# A minibinder against a Corallococcus exo-alpha-sialidase

The starting design was a 68-residue helical minibinder set against exo-alpha-sialidase from Corallococcus sp. CA049B, or possibly one domain of it.

Target: MALGLGQYILDCYALNVASERETWFYSYSDFPLVRMRPGQPSTVWSSPVHGARAIAVNDTHVLFGGNYDDKPLLQLYRLDYRGHQRLGPVARVVLTDETGRAWQPSWLKGRGPWLHGAEGTRHFRVHLEELLARAGAT

Starting design: NISIEDFFKLGIMSFALDILEMGDKKSKKEAAKILDKFVFSGKKYTEKEYKKALKILRKLLKKNGLWN

Co-folded model of the target and the binder:
Amino acid sequence: MALGLGQYILDCYALNVASERETWFYSYSDFPLVRMRPGQPSTVWSSPVHGARAIAVNDTHVLFGGNYDDKPLLQLYRLDYRGHQRLGPVARVVLTDETGRAWQPSWLKGRGPWLHGAEGTRHFRVHLEELLARAGAT
Amino acid sequence: NISIEDFFKLGIMSFALDILEMGDKKSKKEAAKILDKFVFSGKKYTEKEYKKALKILRKLLKKNGLWN
Repeated sequence: MALGLGQYILDCYALNVASERETWFYSYSDFPLVRMRPGQPSTVWSSPVHGARAIAVNDTHVLFGGNYDDKPLLQLYRLDYRGHQRLGPVARVVLTDETGRAWQPSWLKGRGPWLHGAEGTRHFRVHLEELLARAGAT
Repeated sequence: NISIEDFFKLGIMSFALDILEMGDKKSKKEAAKILDKFVFSGKKYTEKEYKKALKILRKLLKKNGLWN
């Protein structure tokens, strides 16, 4: 029966299949970021980011890609596992090509820590940890 | 809170829809068959069978430059 599956698809801005047993989703209903592992309780964060088209993730951070009003915008947040489970802002980056022009992707998809995108026939990918290293002062 | 079947079907749907949007014609046909079999048929499969379907879809994504 596809009723439960249909609900997830209709409510979802983005899915990220991080591994065989870990999928993340980000939905427009109350804007939760959710980590799902079968047979375990899901972990939920309140997201301040609205309307992102894709997410990249690892155990410590989430990268939101795209937005209705700003397609090349990437927004990096830290995952907080304490009490309220909130996202801490880390960086905002405008994704540009080799000529300095902002990418206008027609397709964006996160897979684990990678954010993949395409504008026409041109493809790109960004690793969350590369952005984190550029944003950090460590 | 997600059932095992829905968890795997979401993954299959996610990979297959990417191929249907961005893949070549051959890959699109293969992804559509997998979607029909594992998601739209209403049948249940073992976790091992779902994982095999995901591996096939991952190979199709790699072939089309949509994976790492």

All structures and binding outcomes here were computed, and none was measured in an assay.

The binder's first helix supplied most of the interface. Its F7 lay against target E20 through T23, M36 and P38, its L10 and F15 met hydrophobic side chains, and its D18 formed salt bridges with target K109 and R111. The third helix faced target E20 and R21, while the C-terminal tail ran past target R111 and W114.

## The first and third helices

The first mutant, E21G with E47R, was predicted to reduce binding sharply, and it could not be placed reliably on the target. Binder E21 had rested against target W107, and binder E47 had formed a salt bridge with target R21. Glycine may have weakened the helix and arginine may have repelled R21, but their effects were not separated. Both were dropped.

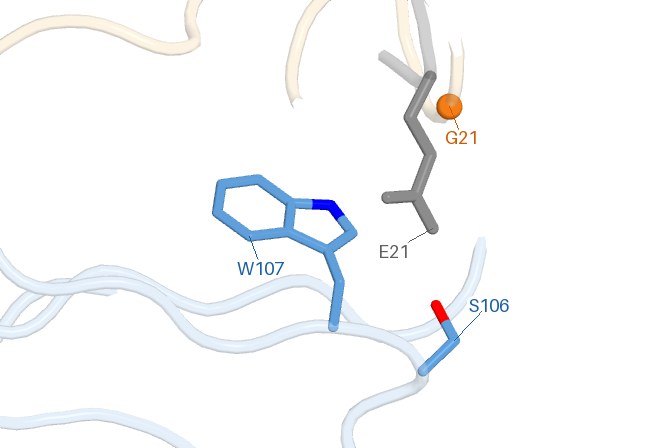
E21G is shown near target S106 and W107, with the old side chain gray, the new one orange and target residues blue. Dashes in these pictures mark polar contacts in a single prediction; some don't hold up in repeat predictions, and the text doesn't count them.

In the modelled complex, F15M with L61F bound far less favorably than the running best, again without a dependable placement. Binder F15 had touched target V17, and binder L61 had touched target R111. Losing a rigid ring at one site or adding one at the other could have spoiled the fit, and neither change was kept.

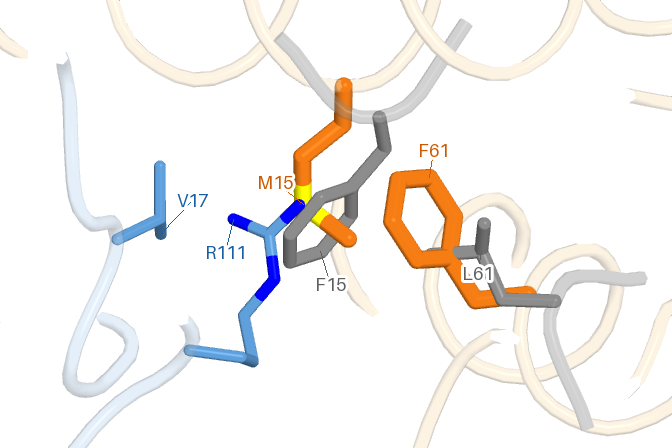
F15M and L61F are shown with target V17 and R111.

K51I improved predicted binding. The binder's lysine had formed a salt bridge with target E20, but it also brought a positive charge close to target R21. Isoleucine stayed against E20 without any charge, so relief from repulsion plausibly outweighed the lost bridge. Elsewhere, binder L10 gained target L15 and binder E21 left target W107. This mutant became the running best.

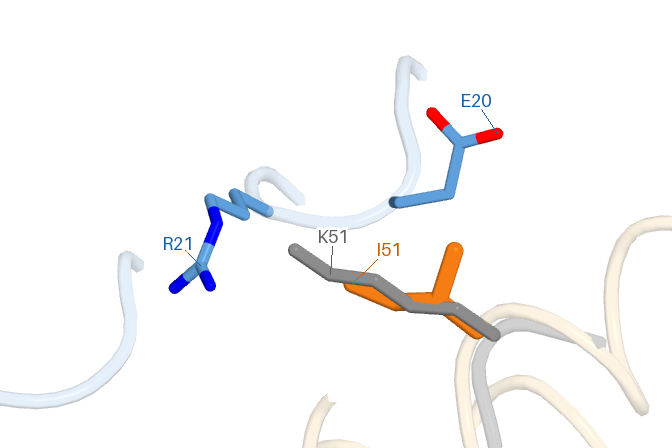
K51I is shown beside target E20 and R21.

Introduced next, F15W was a large improvement for computed binding. The binder's phenylalanine had touched only target V17. Tryptophan kept that contact, extended to target S19, E20 and R111, and formed a hydrogen bond to the V17 backbone. Its broad ring and NH donor appear to suit a site offering both surface to cover and an available backbone carbonyl. Binder L66 also gained a backbone hydrogen bond to target H116. F15W was carried forward alongside K51I.

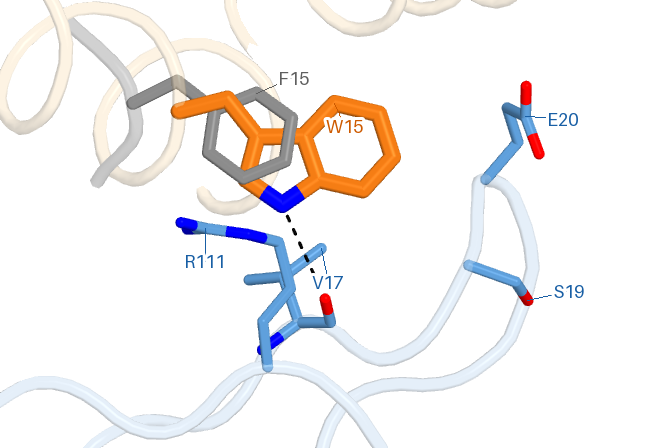
F15W is shown among target V17, S19, E20 and R111.

With L20I, the modelled complex seemed about as tightly bound as the running best. Neither side chain at this binder position made lasting contact with the target, which probably explains the indifference. Leucine stayed.

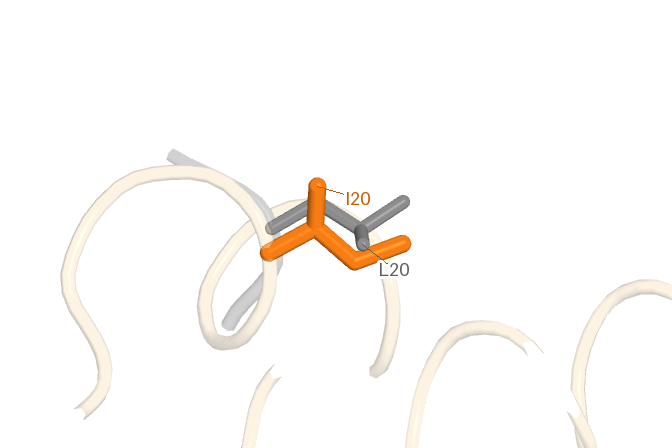
L20I is shown, with no target residue near enough to be drawn.

The prediction for K9Y with L61I was much weaker binding. Binder K9 had grazed target L5 and binder L61 had lain against target R111, whereas neither replacement held a steady contact. Binder M13, W15 and D18 each lost a contact too, despite gains at binder F8 and W67. The interface seems to have shifted, though neither change could be blamed alone, and both were discarded.

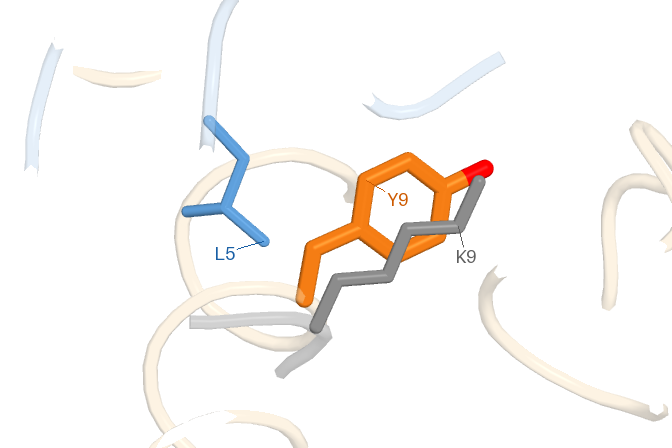
K9Y is shown near target L5.

The F7M and L10I mutant was computed to bind about as favorably as the running best. Methionine at binder position 7 retained target T23, M36 and P38 but gave up R21 and E22. Isoleucine at position 10 exchanged target I9 for F25 while keeping the target's L5, Y8 and L15. This greasy surface apparently accepted more than one hydrophobic arrangement. The running best was unchanged.

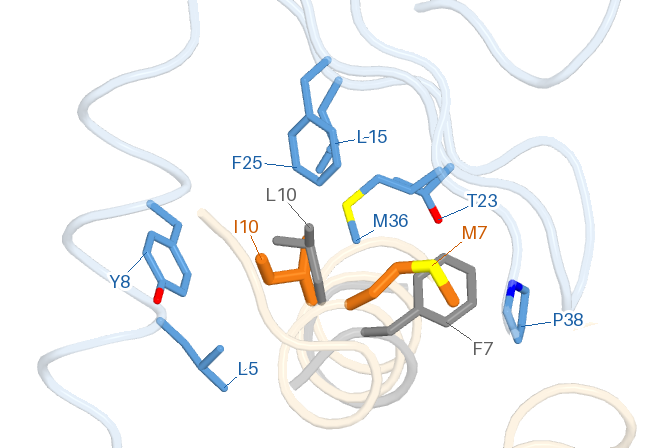
F7M and L10I are shown with target L5, Y8, L15, T23, F25, M36 and P38.

F7L with D18R severely impaired predicted binding and left no trustworthy complex. Binder F7 had spanned target R21 through T23, M36 and P38, while binder D18 had paired with target K109 and R111. Placing arginine before those positive charges is the likelier culprit, although leucine was never tested alone. The pair was rejected.

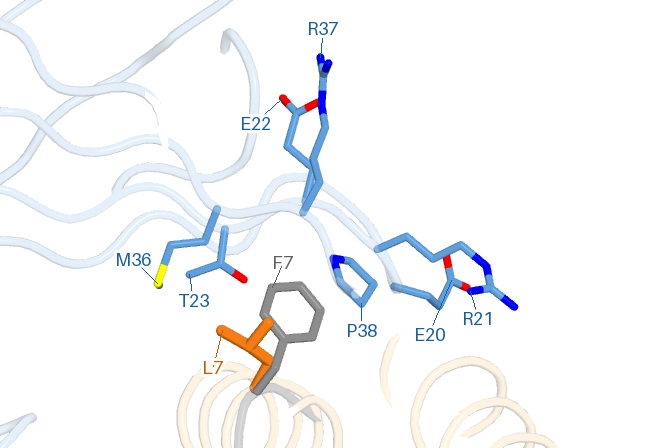
F7L is shown laid onto the earlier design's pose, with target E20 through T23 and M36 through P38.

## The tail and the middle of the first helix

L66A was a setback for computed binding and was not kept. Binder L66 had leaned on target W107 and made backbone hydrogen bonds to target R111 and H116. Alanine preserved only the bond to R111, and binder W15 and D18 also lost contacts. A side chain this small may have given the tail too little support.

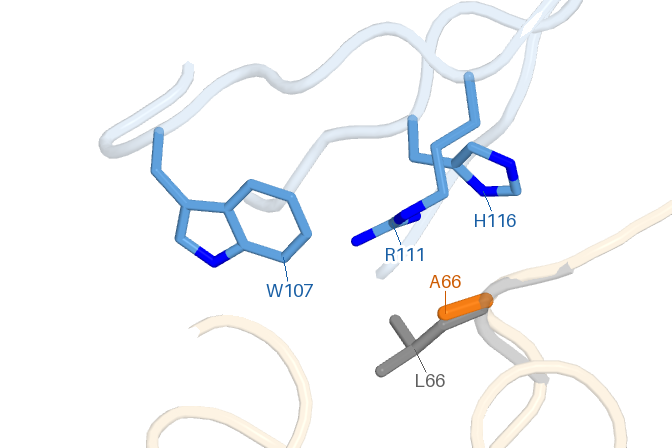
L66A is shown with target W107, R111 and H116.

With S14Y, predicted binding seemed far looser, and no reliable arrangement emerged. The binder's serine had formed a hydrogen bond to target K109. Tyrosine also carries a hydroxyl, but at the end of a ring that was probably too bulky here. Serine was retained.

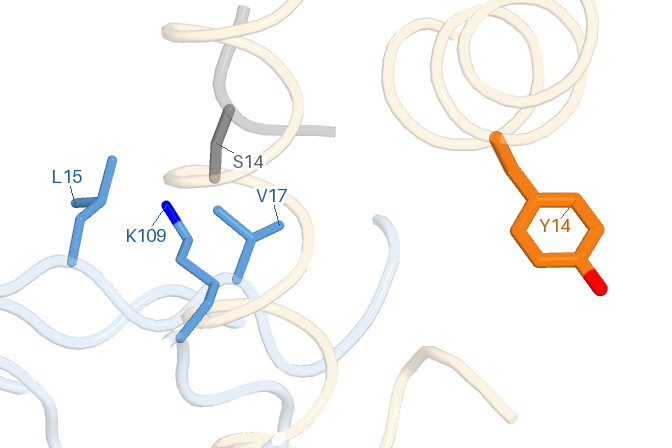
S14Y is shown laid onto the earlier design's pose, with target L15, V17 and K109.

W15Y was predicted to reduce binding greatly. At this binder position tyrosine touched only target V17, losing the hydrogen bond to its backbone and the reach to target S19, E20 and R111. The tail's bond to target H116 also disappeared. A polar aromatic ring was evidently not enough, suggesting that the shape of tryptophan and the position of its donor mattered. Tryptophan stayed.

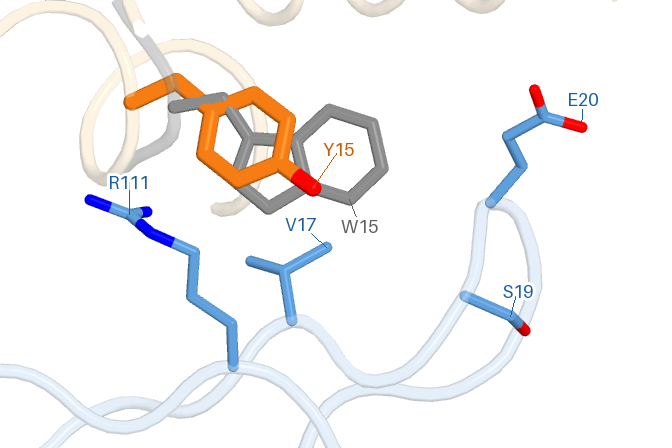
W15Y is shown among target V17, S19, E20 and R111.

## The loops and the faces near target E20 and R111

In the model, the T46S mutant bound about as favorably as the running best. This binder loop position had no persistent target contact with either side chain. Binder L66 picked up target H123 without evident benefit, and the change was set aside.

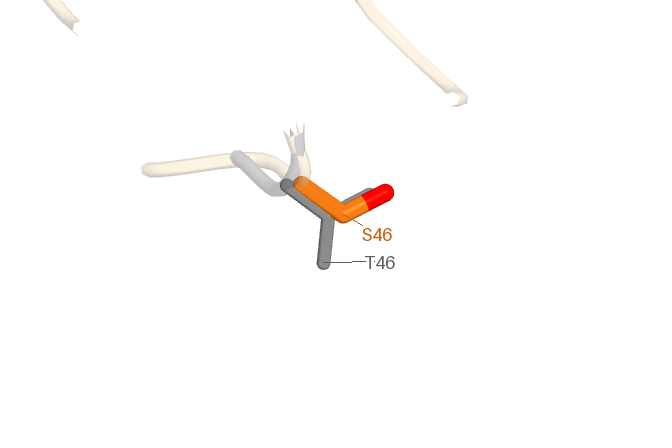
T46S is shown, with no target residue within drawing range.

L66I did little to predicted binding and was not adopted. Like alanine, isoleucine at this binder position kept the backbone bond to target R111 and lost target W107 and H116. Those contacts therefore do not explain why only alanine fared worse. Hydrophobic bulk may have helped to organize the tail itself.

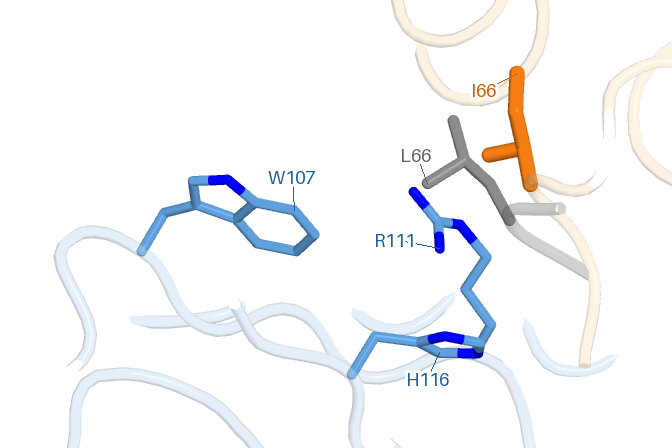
L66I is shown with target W107, R111 and H116.

R58K was a neutral change for computed binding. In the running best, binder R58 formed a salt bridge with target E20, and lysine preserved it. Either positive side chain appeared adequate, even though binder W15 lost its own contact with E20. Arginine remained.

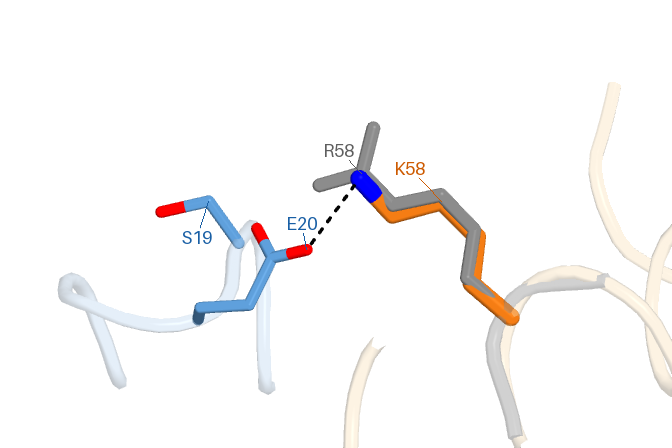
R58K is shown beside target S19 and E20.

With N68P, the modelled complex seemed just as tightly bound. The binder's terminal asparagine had touched target W114. Proline did the same and added backbone hydrogen bonds to target R111 and H116, while binder L66 lost its bond to H116. The tail seems to have redistributed its contacts without net gain, and the change was not kept.

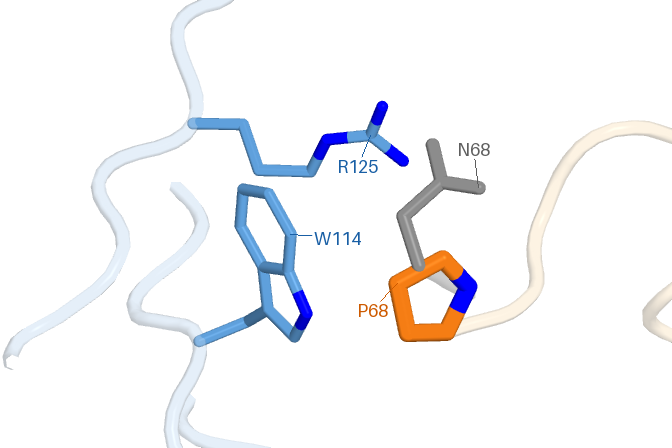
N68P is shown near target W114 and R125.

W15T was predicted to reduce binding and was dropped. The binder's threonine only brushed target V17 and R111, with neither the hydrogen bond nor the broad coverage of tryptophan. This again pointed to the value of the indole ring, although the contacts do not explain why threonine cost less than tyrosine.

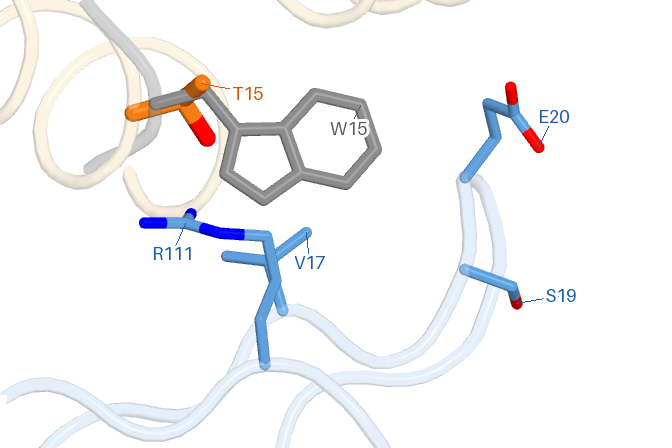
W15T is shown among target V17, S19, E20 and R111.

## The front of the first helix

The F8Y and S14N mutant was computed to bind more favorably than the running best, and replaced it. Binder F8 had only skimmed target E20, R21 and P38, whereas tyrosine settled against P38 and formed a hydrogen bond to R21, presumably through its hydroxyl. At binder position 14, asparagine traded serine's hydrogen bond to target K109 for contact with target L15 and V17. Either change, or both, could have supplied the gain.

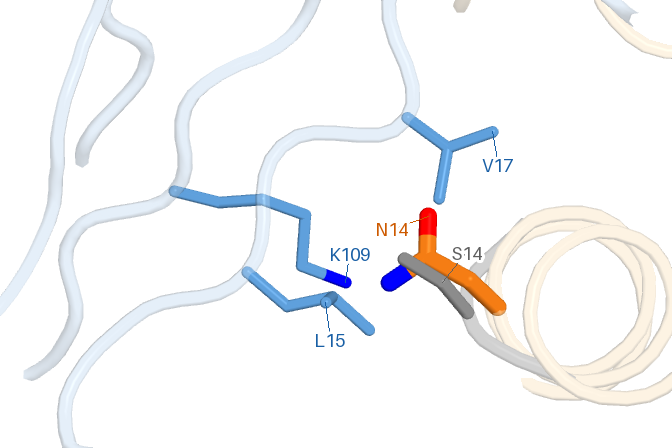
S14N is shown with target L15, V17 and K109.

I4D left predicted binding about where it was. Binder I4 had made glancing contact with target P38 and G39. Aspartate lay against P38 and formed a hydrogen bond to the G39 backbone, but the cost of shedding water from a charged group may have offset this. The change was not adopted.

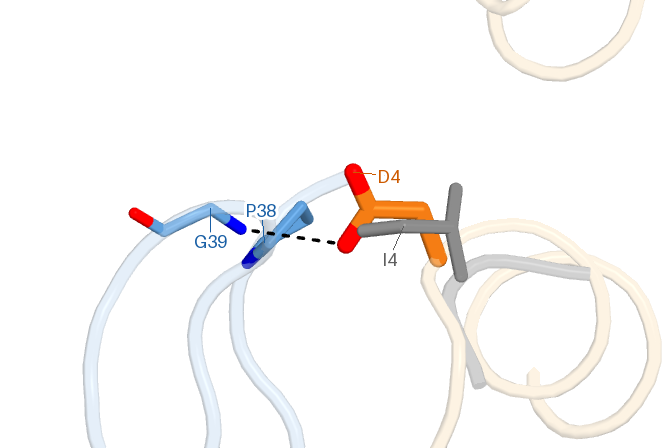
I4D is shown beside target P38 and G39.

## The interface as a whole

The best design combined F8Y, S14N, F15W and K51I. It was predicted to bind far better than the starting design, with a confidently modelled interface.

Final design: NISIEDFYKLGIMNWALDILEMGDKKSKKEAAKILDKFVFSGKKYTEKEYIKALKILRKLLKKNGLWN

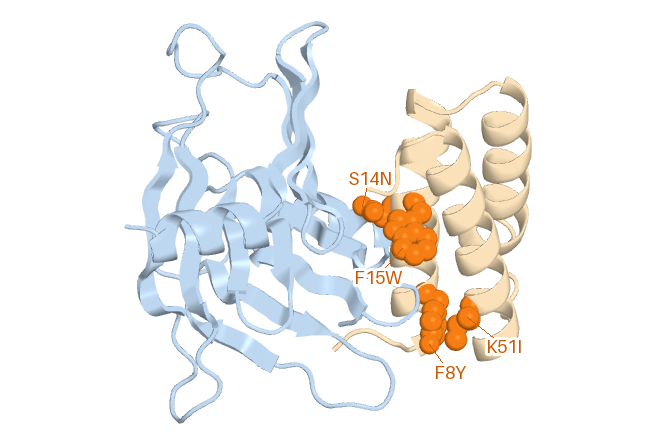
The final complex is shown with the target pale blue, the binder pale orange and the side chains that differ from the start as orange spheres.

The predictions favor, above all, tryptophan at binder position 15, covering target V17, S19 and E20 and bonding to the V17 backbone. They favor hydrophobic side chains at binder positions 7 and 10, against target M36 and P38 and target L5 and L15 respectively, and tyrosine at binder position 8 together with asparagine at 14. Near the oppositely charged target E20 and R21, they prefer uncharged isoleucine to lysine at binder position 51 and accept either positive residue at 58. The tail fares better with a sizeable hydrophobic residue at 66.

The predictions argue against tyrosine at binder position 14, tyrosine or threonine at 15, and alanine at 66. More tentatively, because these were only changed in pairs, they favor keeping binder D18 acidic opposite target K109 and R111, binder E47 acidic opposite target R21, and binder L61 against target R111.